Notebook: nanobody edits against a Se/S carrier protein-like domain

The target is a putative Se/S carrier protein-like domain-containing protein from Eubacteriales, and the sequence used may be one domain of it. The binder is a nanobody, and both chains are numbered sequentially as shown.

Target sequence: MEYYYAGVEIRSHAFILERRLKDEGIKCEITYMPRELMTDLCNLGVRFQHENLRKAIDIIRHLGLPGCKLYKEVVTPDRLYYYDIHV

Starting nanobody: QVQLVESGGGLVQAGGSLRLSCAASGRTSSIRQMGWFRQAPGKEREFVAAINLIGGGTYYADSVKGRFTISRDNAKNTVYLQMNSLKPEDTAVYYCAASLPIIVGSTRPEDYDYWGQGTQVTVSS

Co-folded model of the target and the binder:
């Protein structure tokens, strides 16, 4: 199962993004970003599943939230990976 | 493609210090993790240290904890390895490595996408 994290620099932007994704029927949740993806500016984000990726990307691009970064989480039996997704 | 160039190796007496540098060039904007490995003659390449280029988290092999420090210069796409309290067993060719994704807790060479040519560190007793 693949998950995606959209990190934000401003806490209220996480709520805006979550609300907009849910309005479009995307299951998602506000969460702290994985430790490896946290920065001084970004510790909160929205998590959602792969099957919603294309729609979520379109929503993120339309919102234009400053500093919003999208990451793919890939879990294997012995490794955890985080990849940048261009938005 | 990414190119990695190590510098700062040399000969030093036991107890001494050296600072290695690794400059990344080319398509560096996608690199998210950089690290150092070393290889002594007749031995397998072993993990030394790595740094996460998003949040700055660091990892160290047990054999170097407390003596070596990995750091980065965001403006220059450069990572450093400060090696203090050097021992003869630290003698090796040191390689810089980089990976496109963050690989949580990875100490394996096969997890890294790009490699430098290496710089020799020799610690005399």
């Amino acid at each position: 199962m693949e998950y995606y994290y959209a990190g934000v620099e401003i806490r209220s932007h996480a709520f805006i993004l979550e609300r907009r994704l849910k309005d479009e029927g995307i299951k998602c949740e506000i969460t702290y970003m994985p430790r490896e993806l946290m920065t001084d500016l970004c510790n909160l984000g929205v998590r959602f599943q792969h099957e919603n990726l294309r729609k979520a990307i379109d929503i993120i691009r339309h919102l234009g939230l400053p500093g919003c970064k999208l990451y793919k989480e890939v879990v294997t039996p012995d490794r955890l990976y985080y990849y940048d997704i261009h938005v | 493609q990414v190119q990695l160039v190590e510098s700062g190796g040399g000969l030093v007496q036991a107890g001494g210090s050296l600072r290695l540098s690794c400059a990344a060039s080319g398509r560096t904007s996608s690199i998210r993790q950089m690290g150092w490995f070393r290889q002594a003659p007749g031995k397998e390449r072993e993990f030394v240290a790595a740094i996460n280029l998003i949040g700055g988290g660091t990892y160290y092999a047990d054999s170097v904890k407390g003596r070596f420090t990995i750091s980065r210069d965001n403006a220059k796409n450069t990572v450093y390895l400060q090696m203090n309290s050097l021992k003869p067993e630290d003698t090796a060719v040191y390689y810089c490595a980089a990976s496109l994704p963050i690989i949580v807790g990875s100490t394996r060479p096969e997890d890294y996408d790009y490699w430098g040519q290496g710089t020799q560190v020799t610690v005399s007793s």

Structures and outcomes alike are computed: a structure prediction model, not a laboratory assay, stands behind every verdict below.

Trial 1. The first candidate carried two edits, I54L in the second CDR loop and S106A in the third. In the parent, here the starting design, the binder's Ile54 lay against the target's Leu37 and Tyr71, while its Ser106 rested on the target's Arg79. The pair was predicted to be advantageous, and the candidate became the parent. Leu54 kept both partners and added Thr39, whereas Ala106 had no lasting contact. The wider nonpolar contact at 54 may have helped, but the trial cannot divide the gain between the edits.

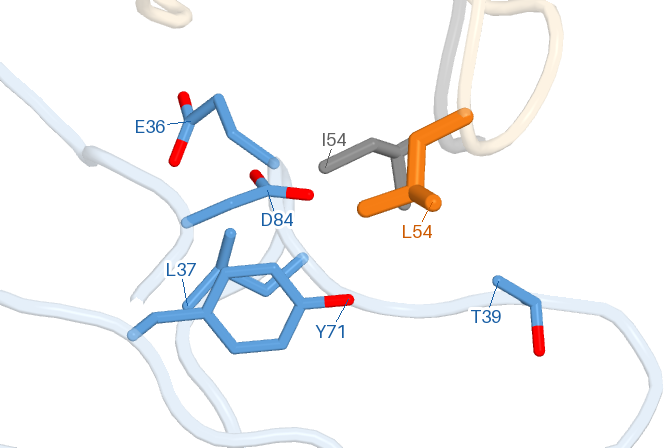
Close-up of I54L, with the old side chain in gray, the new one in orange and the target's Leu37, Thr39 and Tyr71 among the residues in blue. These views use one predicted model apiece and draw its polar contacts as dashes; the text counts only contacts that most of the models share.

Trial 2. The next candidate combined L54F with D111L, the latter in the third CDR loop. Leu54 of the parent touched the target's Leu37, Thr39 and Tyr71, and the binder's Asp111 formed a salt bridge with the target's Arg79. This candidate was far less likely to bind, by the model, and the parent stayed. The complex was not predicted with enough confidence to read any new contacts. Leucine has no charge to offer Arg79, which may be part of the reason, though the bulkier Phe54 came in at the same time.

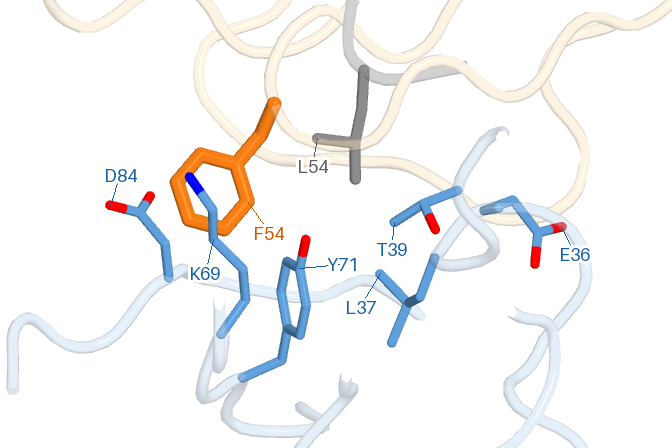
Close-up of L54F beside the target's Leu37, Thr39 and Tyr71.

Trial 3. A single edit, G57R, placed a long, positive side chain in the second CDR loop, where the parent's Gly57 had no steady contact with the target. In silico the candidate was on a par with the parent, which was kept. Arg57 did reach the target: it lay along Arg35 and hydrogen-bonded to that residue's backbone. It also set two positive charges close together, and this repulsion may have offset the new contact.

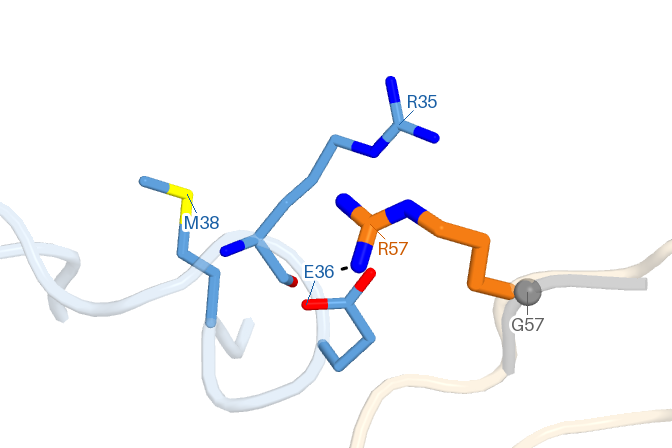
Close-up of G57R near the target's Arg35, Glu36 and Met38.

Trial 4. G105Q and D111E were made together in the third CDR loop. In the parent, Gly105 made only slight contact with the target's Arg79, and Asp111 held its salt bridge to that same residue. The edits were predicted to be tolerated, with no clear change, so the parent remained. Glu111 preserved the salt bridge and also lay against Arg79. The backbone of residue 105 now hydrogen-bonded to Arg79, as did the binder's Thr107. Keeping the negative charge at 111 probably explains why little was lost.

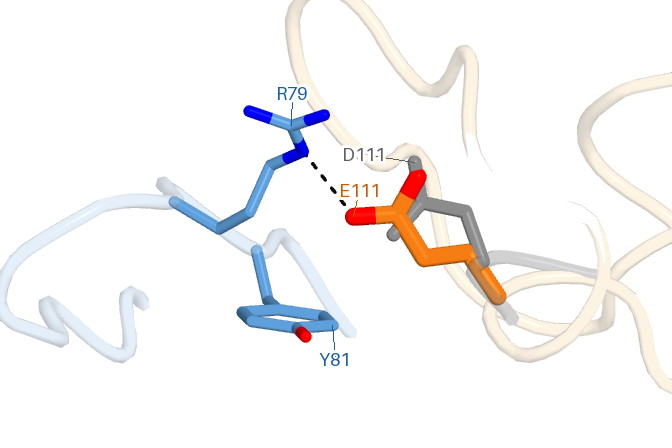
Close-up of D111E with the target's Arg79 and Tyr81.

Trial 5. Two neighbours in the third CDR loop were changed, P101V and I102V. Pro101 had touched the target's Tyr81 and Tyr83. Ile102 had covered Glu36 and Tyr82, with a backbone-to-backbone hydrogen bond to Tyr82. The candidate neither outperformed nor underperformed the parent to any real degree, and was not carried forward. Val101 kept only Tyr83, while Val102 retained its contacts and the backbone bond and added Leu37; elsewhere Leu54 lost Thr39. Valine is also nonpolar, which likely accounts for the tolerance.

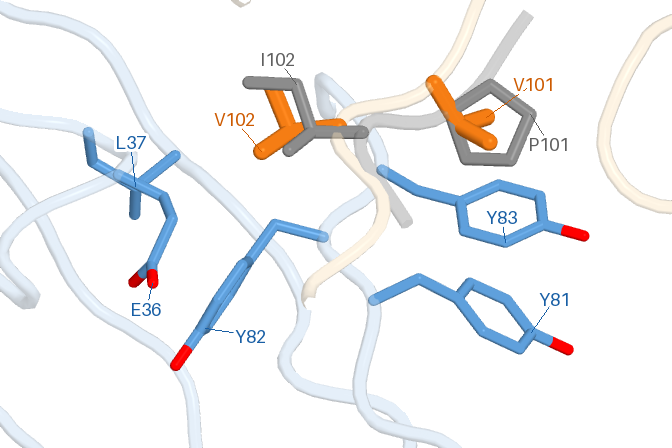
Close-up of P101V and I102V facing the target's Glu36, Leu37, Tyr81, Tyr82 and Tyr83.

Trial 6. G55S was tried alone. Gly55, in the second CDR loop, only grazed the target's Met38. The candidate outperformed the parent in silico and took its place, so Ser55 was carried forward. The new side chain made light contact with the target's Arg35 and Glu36 as well as Met38. A small polar group probably sits comfortably beside those two charged residues, although the contacts are slight.

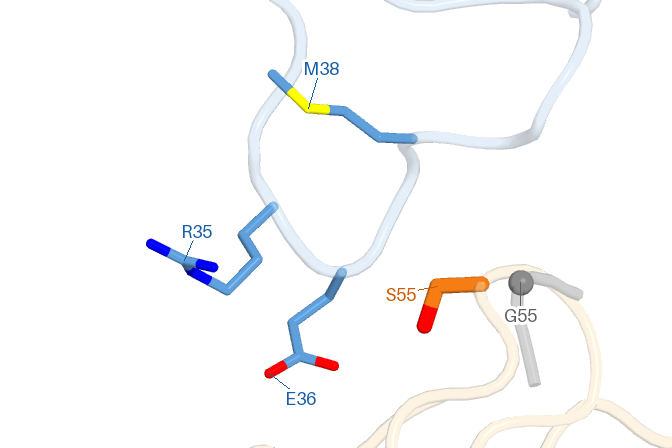
Close-up of G55S by the target's Arg35, Glu36 and Met38.

Trial 7. This candidate joined L54I, which restored the starting residue, to G105K. Leu54 was resting on the target's Leu37, Thr39 and Tyr71, and Gly105 lightly met Arg79. The model saw no meaningful difference, and the parent was retained. Ile54 kept Leu37 and Tyr71 but gave up Thr39; Lys105 still made only a marginal contact with Arg79. Leucine and isoleucine are similar in size and equally nonpolar, which may be why the exchange cost so little.

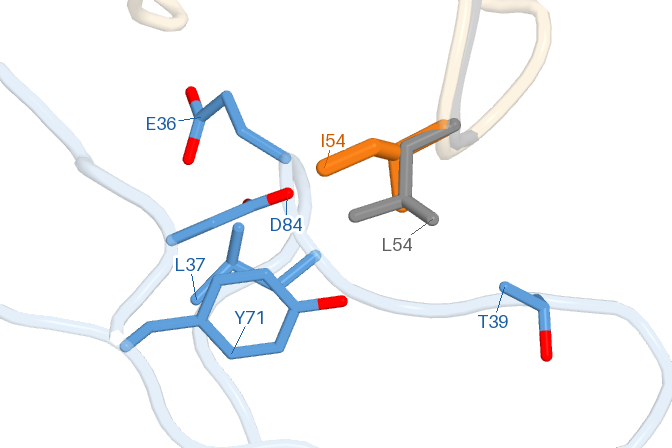
Close-up of L54I with the target's Leu37, Thr39 and Tyr71.

Trial 8. S55I and G105V came together. Ser55 had its light contacts with the target's Arg35, Glu36 and Met38, and Gly105 its faint one with Arg79. The pair was predicted to be strongly damaging, and the parent stood. Yet Ile55 pressed on Glu36 and Leu37, and the backbone of Val105 hydrogen-bonded to Arg79, while Leu54 lost Tyr71. More contact did not mean a better prediction. A bulky nonpolar side chain may suit the charged surroundings of 55 poorly, but G105V shares the blame.

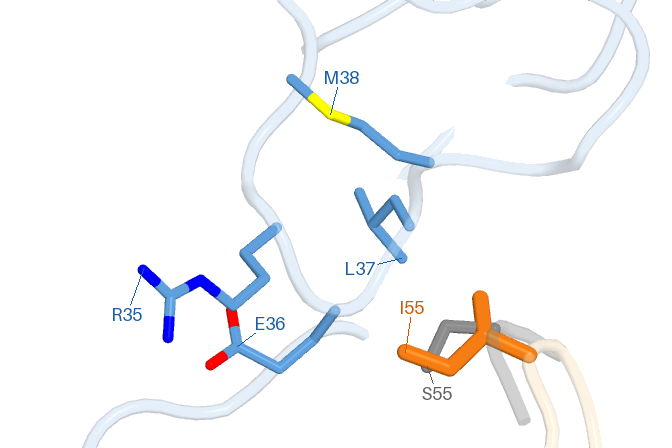
Close-up of S55I near the target's Arg35, Glu36, Leu37 and Met38.

Trial 9. V104W and G105S altered adjacent positions in the third CDR loop. Val104 lay on the target's Glu36 and Leu80 and shared a backbone-to-backbone hydrogen bond with Leu80; Gly105 just reached Arg79. The candidate was predicted to be far worse than the parent, which was kept. Its placement on the target was too uncertain for contacts to be described. Tryptophan is much larger than valine, so crowding at 104 is a plausible cause, though not one isolated here.

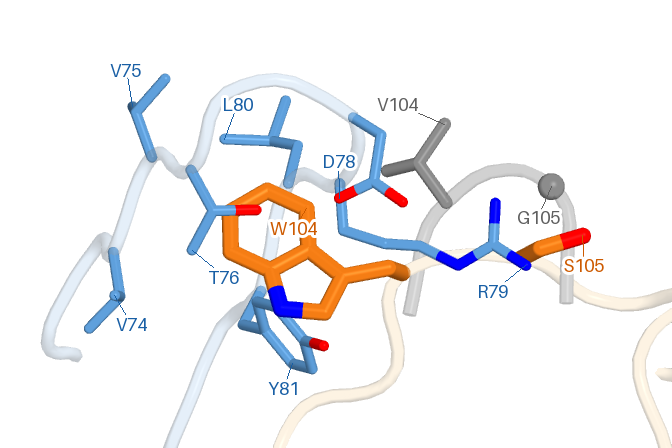
Close-up of V104W and G105S, with the variant laid onto the earlier design's pose beside the target's Arg79, Leu80 and Tyr81.

Trial 10. N52G in the second CDR loop was paired with I102E in the third. The side chain of Asn52 hydrogen-bonded to the backbone of the target's Glu36. Ile102 covered Glu36 and Tyr82 and was tied to Tyr82 backbone to backbone. By the model, this candidate was much less likely to bind, and the parent did not change. No dependable pose emerged. Glycine has no side chain to make the old hydrogen bond, and Glu102 would bring a negative charge towards Glu36; either could have contributed.

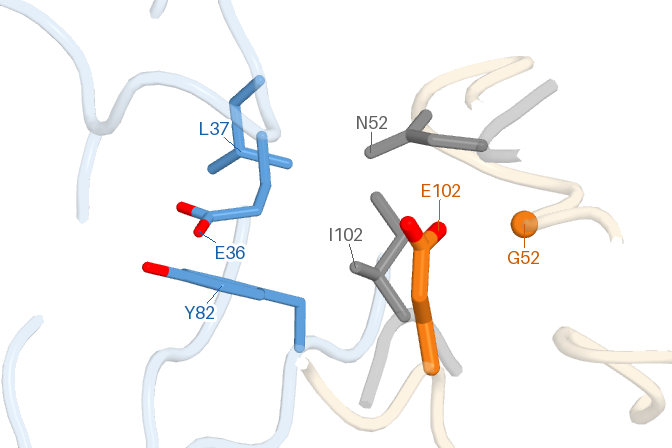
Close-up of N52G and I102E around the target's Glu36, Leu37 and Tyr82.

Trial 11. S55E was combined with V104I. Ser55 lightly met the target's Arg35, Glu36 and Met38, while Val104 lay on Glu36 and Leu80 and bonded to Leu80 through the backbone. The candidate underperformed heavily in silico, leaving the parent in place. Ile104 reproduced every contact of Val104, so nothing there explains the drop. Glu55 now rested against Glu36, and repulsion between two negative charges is a likely factor, although the edits were not separated.

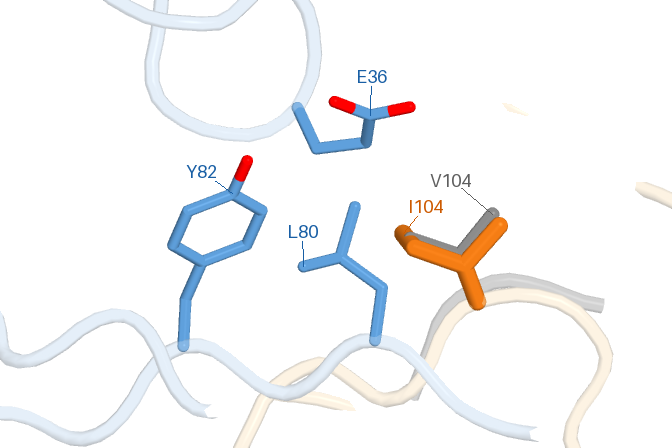
Close-up of V104I against the target's Glu36, Leu80 and Tyr82.

Trial 12. L100K and T107D were introduced in the third CDR loop, at positions where neither Leu100 nor Thr107 had a steady contact with the target. The candidate was more likely to bind, by the model, and became the new parent with both edits. Lys100 still touched nothing, but Asp107 formed a salt bridge with the target's Arg79. That pairing of opposite charges is the most visible reason for the gain, though the contribution of L100K remains unknown.

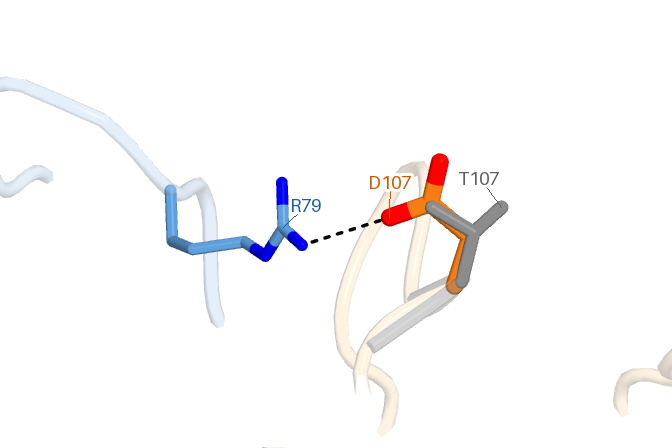
Close-up of T107D and the target's Arg79.

Trial 13. G57R returned, this time with M34V in the first CDR loop. Neither Met34 nor Gly57 had been in steady contact with the target. The result was level with the parent, which was kept. Val34 remained out of contact, while Arg57 lay along the target's Arg35 and Glu36. Attraction to Glu36 may have been balanced by repulsion from Arg35, in keeping with the earlier neutral result for this arginine.

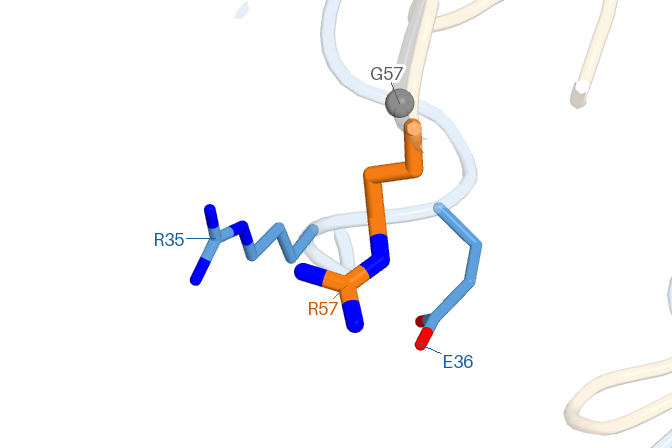
Close-up of G57R beside the target's Arg35 and Glu36.

Trial 14. S55I was tried again, now with I103S in the third CDR loop. Ser55 had its usual light contacts with the target's Arg35, Glu36 and Met38, and Ile103 lay on Arg79 and Tyr81. The combination was predicted to be severely damaging and was dropped. Ile55 leaned on Leu37, and Ser103 kept Tyr81 but lost Arg79. Leu54 left Leu37 and Thr39 for Asp84, Ile102 came away from Tyr82, and Asp111 gained a hydrogen bond to Tyr81. The smaller, polar Ser103 probably gave weaker nonpolar cover, but both edits may have contributed.

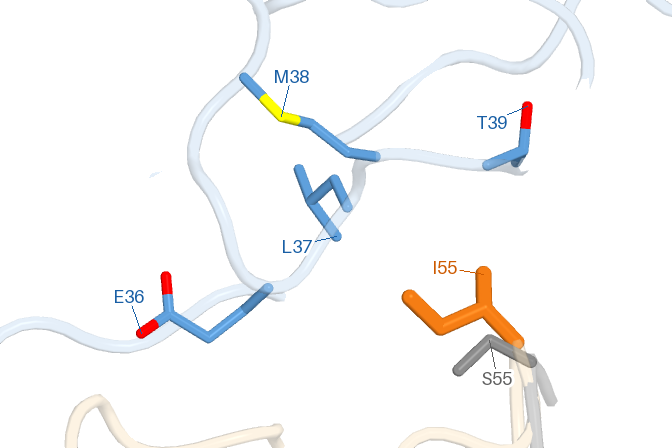
Close-up of S55I, with the old binder laid onto the new pose near the target's Glu36, Leu37, Met38 and Thr39.

Trial 15. I103L was tested by itself, replacing the Ile103 that lay on the target's Arg79 and Tyr81. It was predicted to be damaging, to a plain rather than drastic degree, and the parent held. Leu103 stayed on Tyr81 but no longer met Arg79. Since the two side chains are equally nonpolar and alike in size, the lost contact, perhaps due to leucine's different shape, is the likeliest reason.

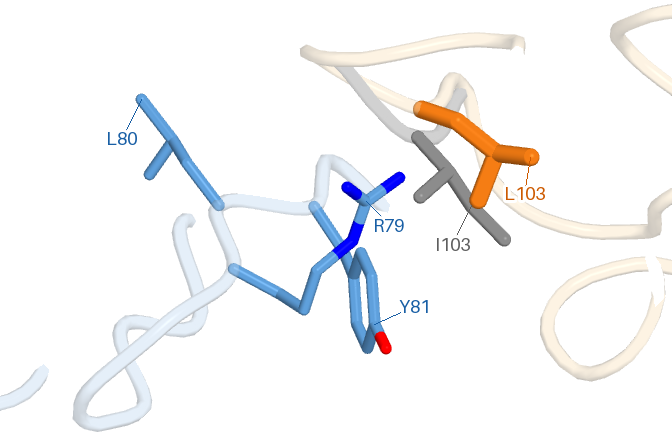
Close-up of I103L with the target's Arg79, Leu80 and Tyr81.

Trial 16. P101L and I103V were made together. Pro101 touched the target's Tyr81 and Tyr83, and Ile103 touched Arg79 and Tyr81. The candidate was predicted to be tolerated, matching the parent without displacing it. Both new residues kept all of those contacts, which may explain the steady result. Elsewhere, Arg32 no longer lay against Asp84, and the backbone hydrogen bond from Gly105 to Arg79 was gone.

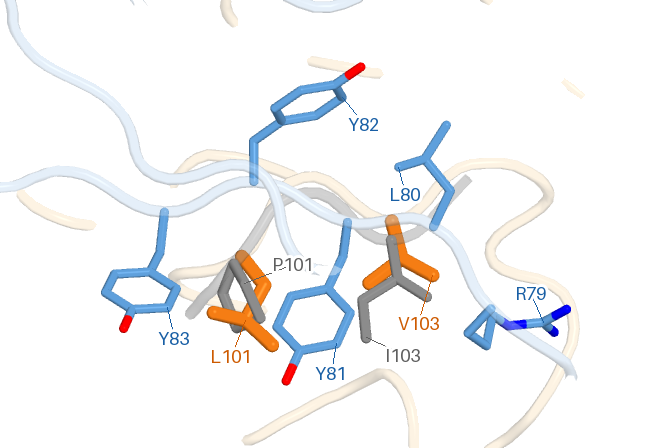
Close-up of P101L and I103V at the target's Arg79, Tyr81 and Tyr83.

Trial 17. S55D was a single edit, replacing a serine in light contact with the target's Arg35, Glu36 and Met38. The candidate was less likely to bind, by the model, and the parent was unchanged. Asp55 met the same three residues just as lightly, so the contacts themselves do not tell the two apart. The new negative charge near Glu36 is the probable cause, despite Arg35 also being close.

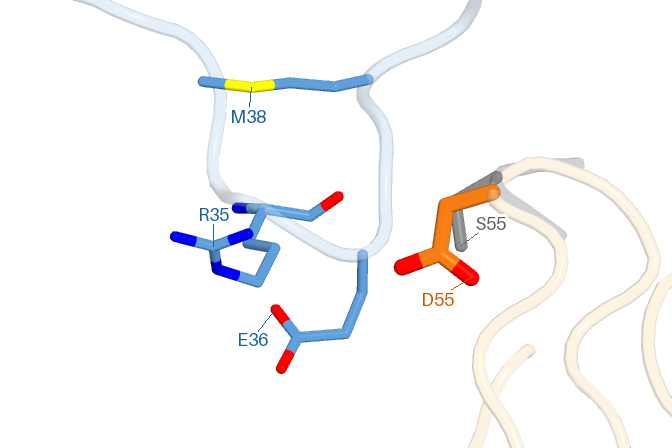
Close-up of S55D near the target's Arg35, Glu36 and Met38.

Trial 18. I31L and Q33T changed the first CDR loop, where neither Ile31 nor Gln33 steadily touched the target. The candidate outperformed the parent in silico and replaced it, carrying both edits forward. Leu31 and Thr33 made no target contact either. Elsewhere, the backbone of Val104 gained a hydrogen bond to Arg79, and Arg108 and Asp111 each gained one to Tyr81, while Arg32 lost its packing on Asp84 and Gly105 its backbone bond to Arg79. How the edits led to these shifts is not evident from the contacts.

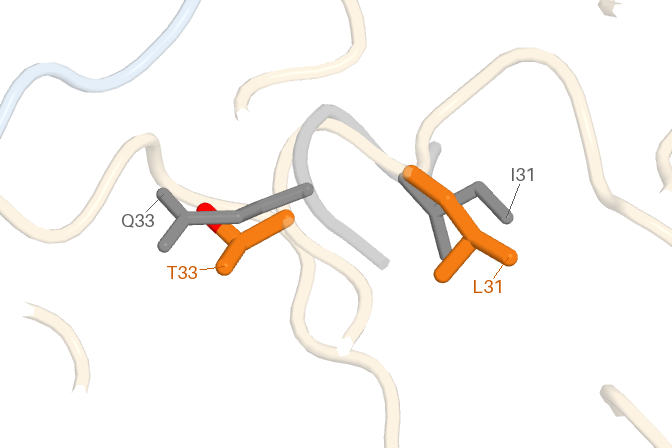
Close-up of I31L and Q33T, with no target residue close enough to be drawn.

Trial 19. L54W was paired with R108K. Leu54 touched the target's Leu37, Thr39 and Tyr71. Arg108 formed a salt bridge with Asp78, hydrogen-bonded to Tyr81 and lay on Arg79 despite their like charges. The pair was predicted to be damaging, and the parent was kept. Trp54 made more contacts, adding Lys69 and hydrogen bonds to Tyr71 and the backbone of Leu37. Lys108, however, kept only Arg79; Ser55 lost Glu36, and Ile103 and the backbone of Val104 lost Arg79. The lost polar contacts may have outweighed tryptophan's gains, but the edits were not separated.

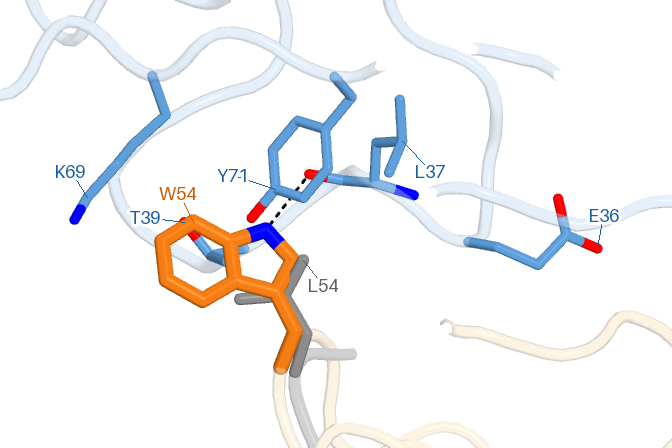
Close-up of L54W with the target's Leu37, Thr39, Lys69 and Tyr71.

The best design was therefore the one from Trial 18, carrying I31L, Q33T, I54L, G55S, L100K, S106A and T107D. It was predicted to be far better than the starting nanobody.

Final nanobody: QVQLVESGGGLVQAGGSLRLSCAASGRTSSLRTMGWFRQAPGKEREFVAAINLLSGGTYYADSVKGRFTISRDNAKNTVYLQMNSLKPEDTAVYYCAASKPIIVGADRPEDYDYWGQGTQVTVSS

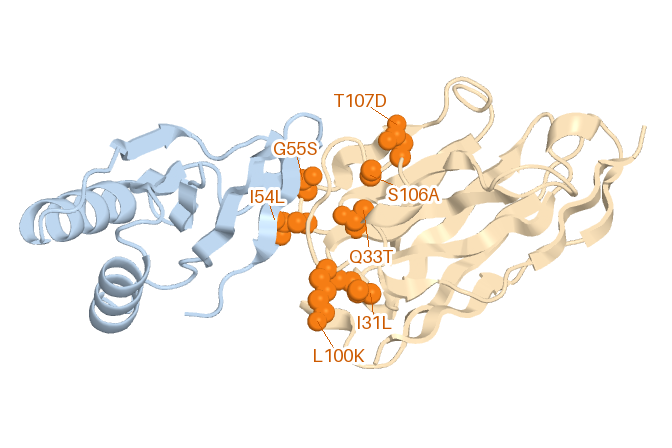
The whole final complex, with the target in pale blue, the binder in pale orange and the side chains that differ from the start as orange spheres.

What this target wants, as far as the predictions go, is a nonpolar core framed by well-placed charges. Binder position 54 favors a medium-sized nonpolar residue facing Leu37 and Tyr71. Leucine and isoleucine looked nearly interchangeable, while phenylalanine and tryptophan both appeared in losing pairs. Positions 101 and 102 accepted other nonpolar residues against the target's tyrosines. Position 103 favors isoleucine, with valine tolerated alongside P101L and leucine damaging on its own. Valine is the safe choice at 104, since both larger replacements sat in failed pairs.

Arg79 of the target favors negative partners: Asp111, where glutamate was also tolerated, and probably Asp107. Arg108 is best kept for its salt bridge with Asp78, and Asn52 for its bond to the Glu36 backbone, though neither was tested alone. Position 55 wants something small and polar. Serine improved on glycine, aspartate was harmful by itself, and glutamate and isoleucine failed only in company. The predictions therefore advise against negative charge near Glu36, and against judging an edit by its number of contacts: arginine at 57 added contacts without benefit, and the helpful pair at 31 and 33 touched nothing.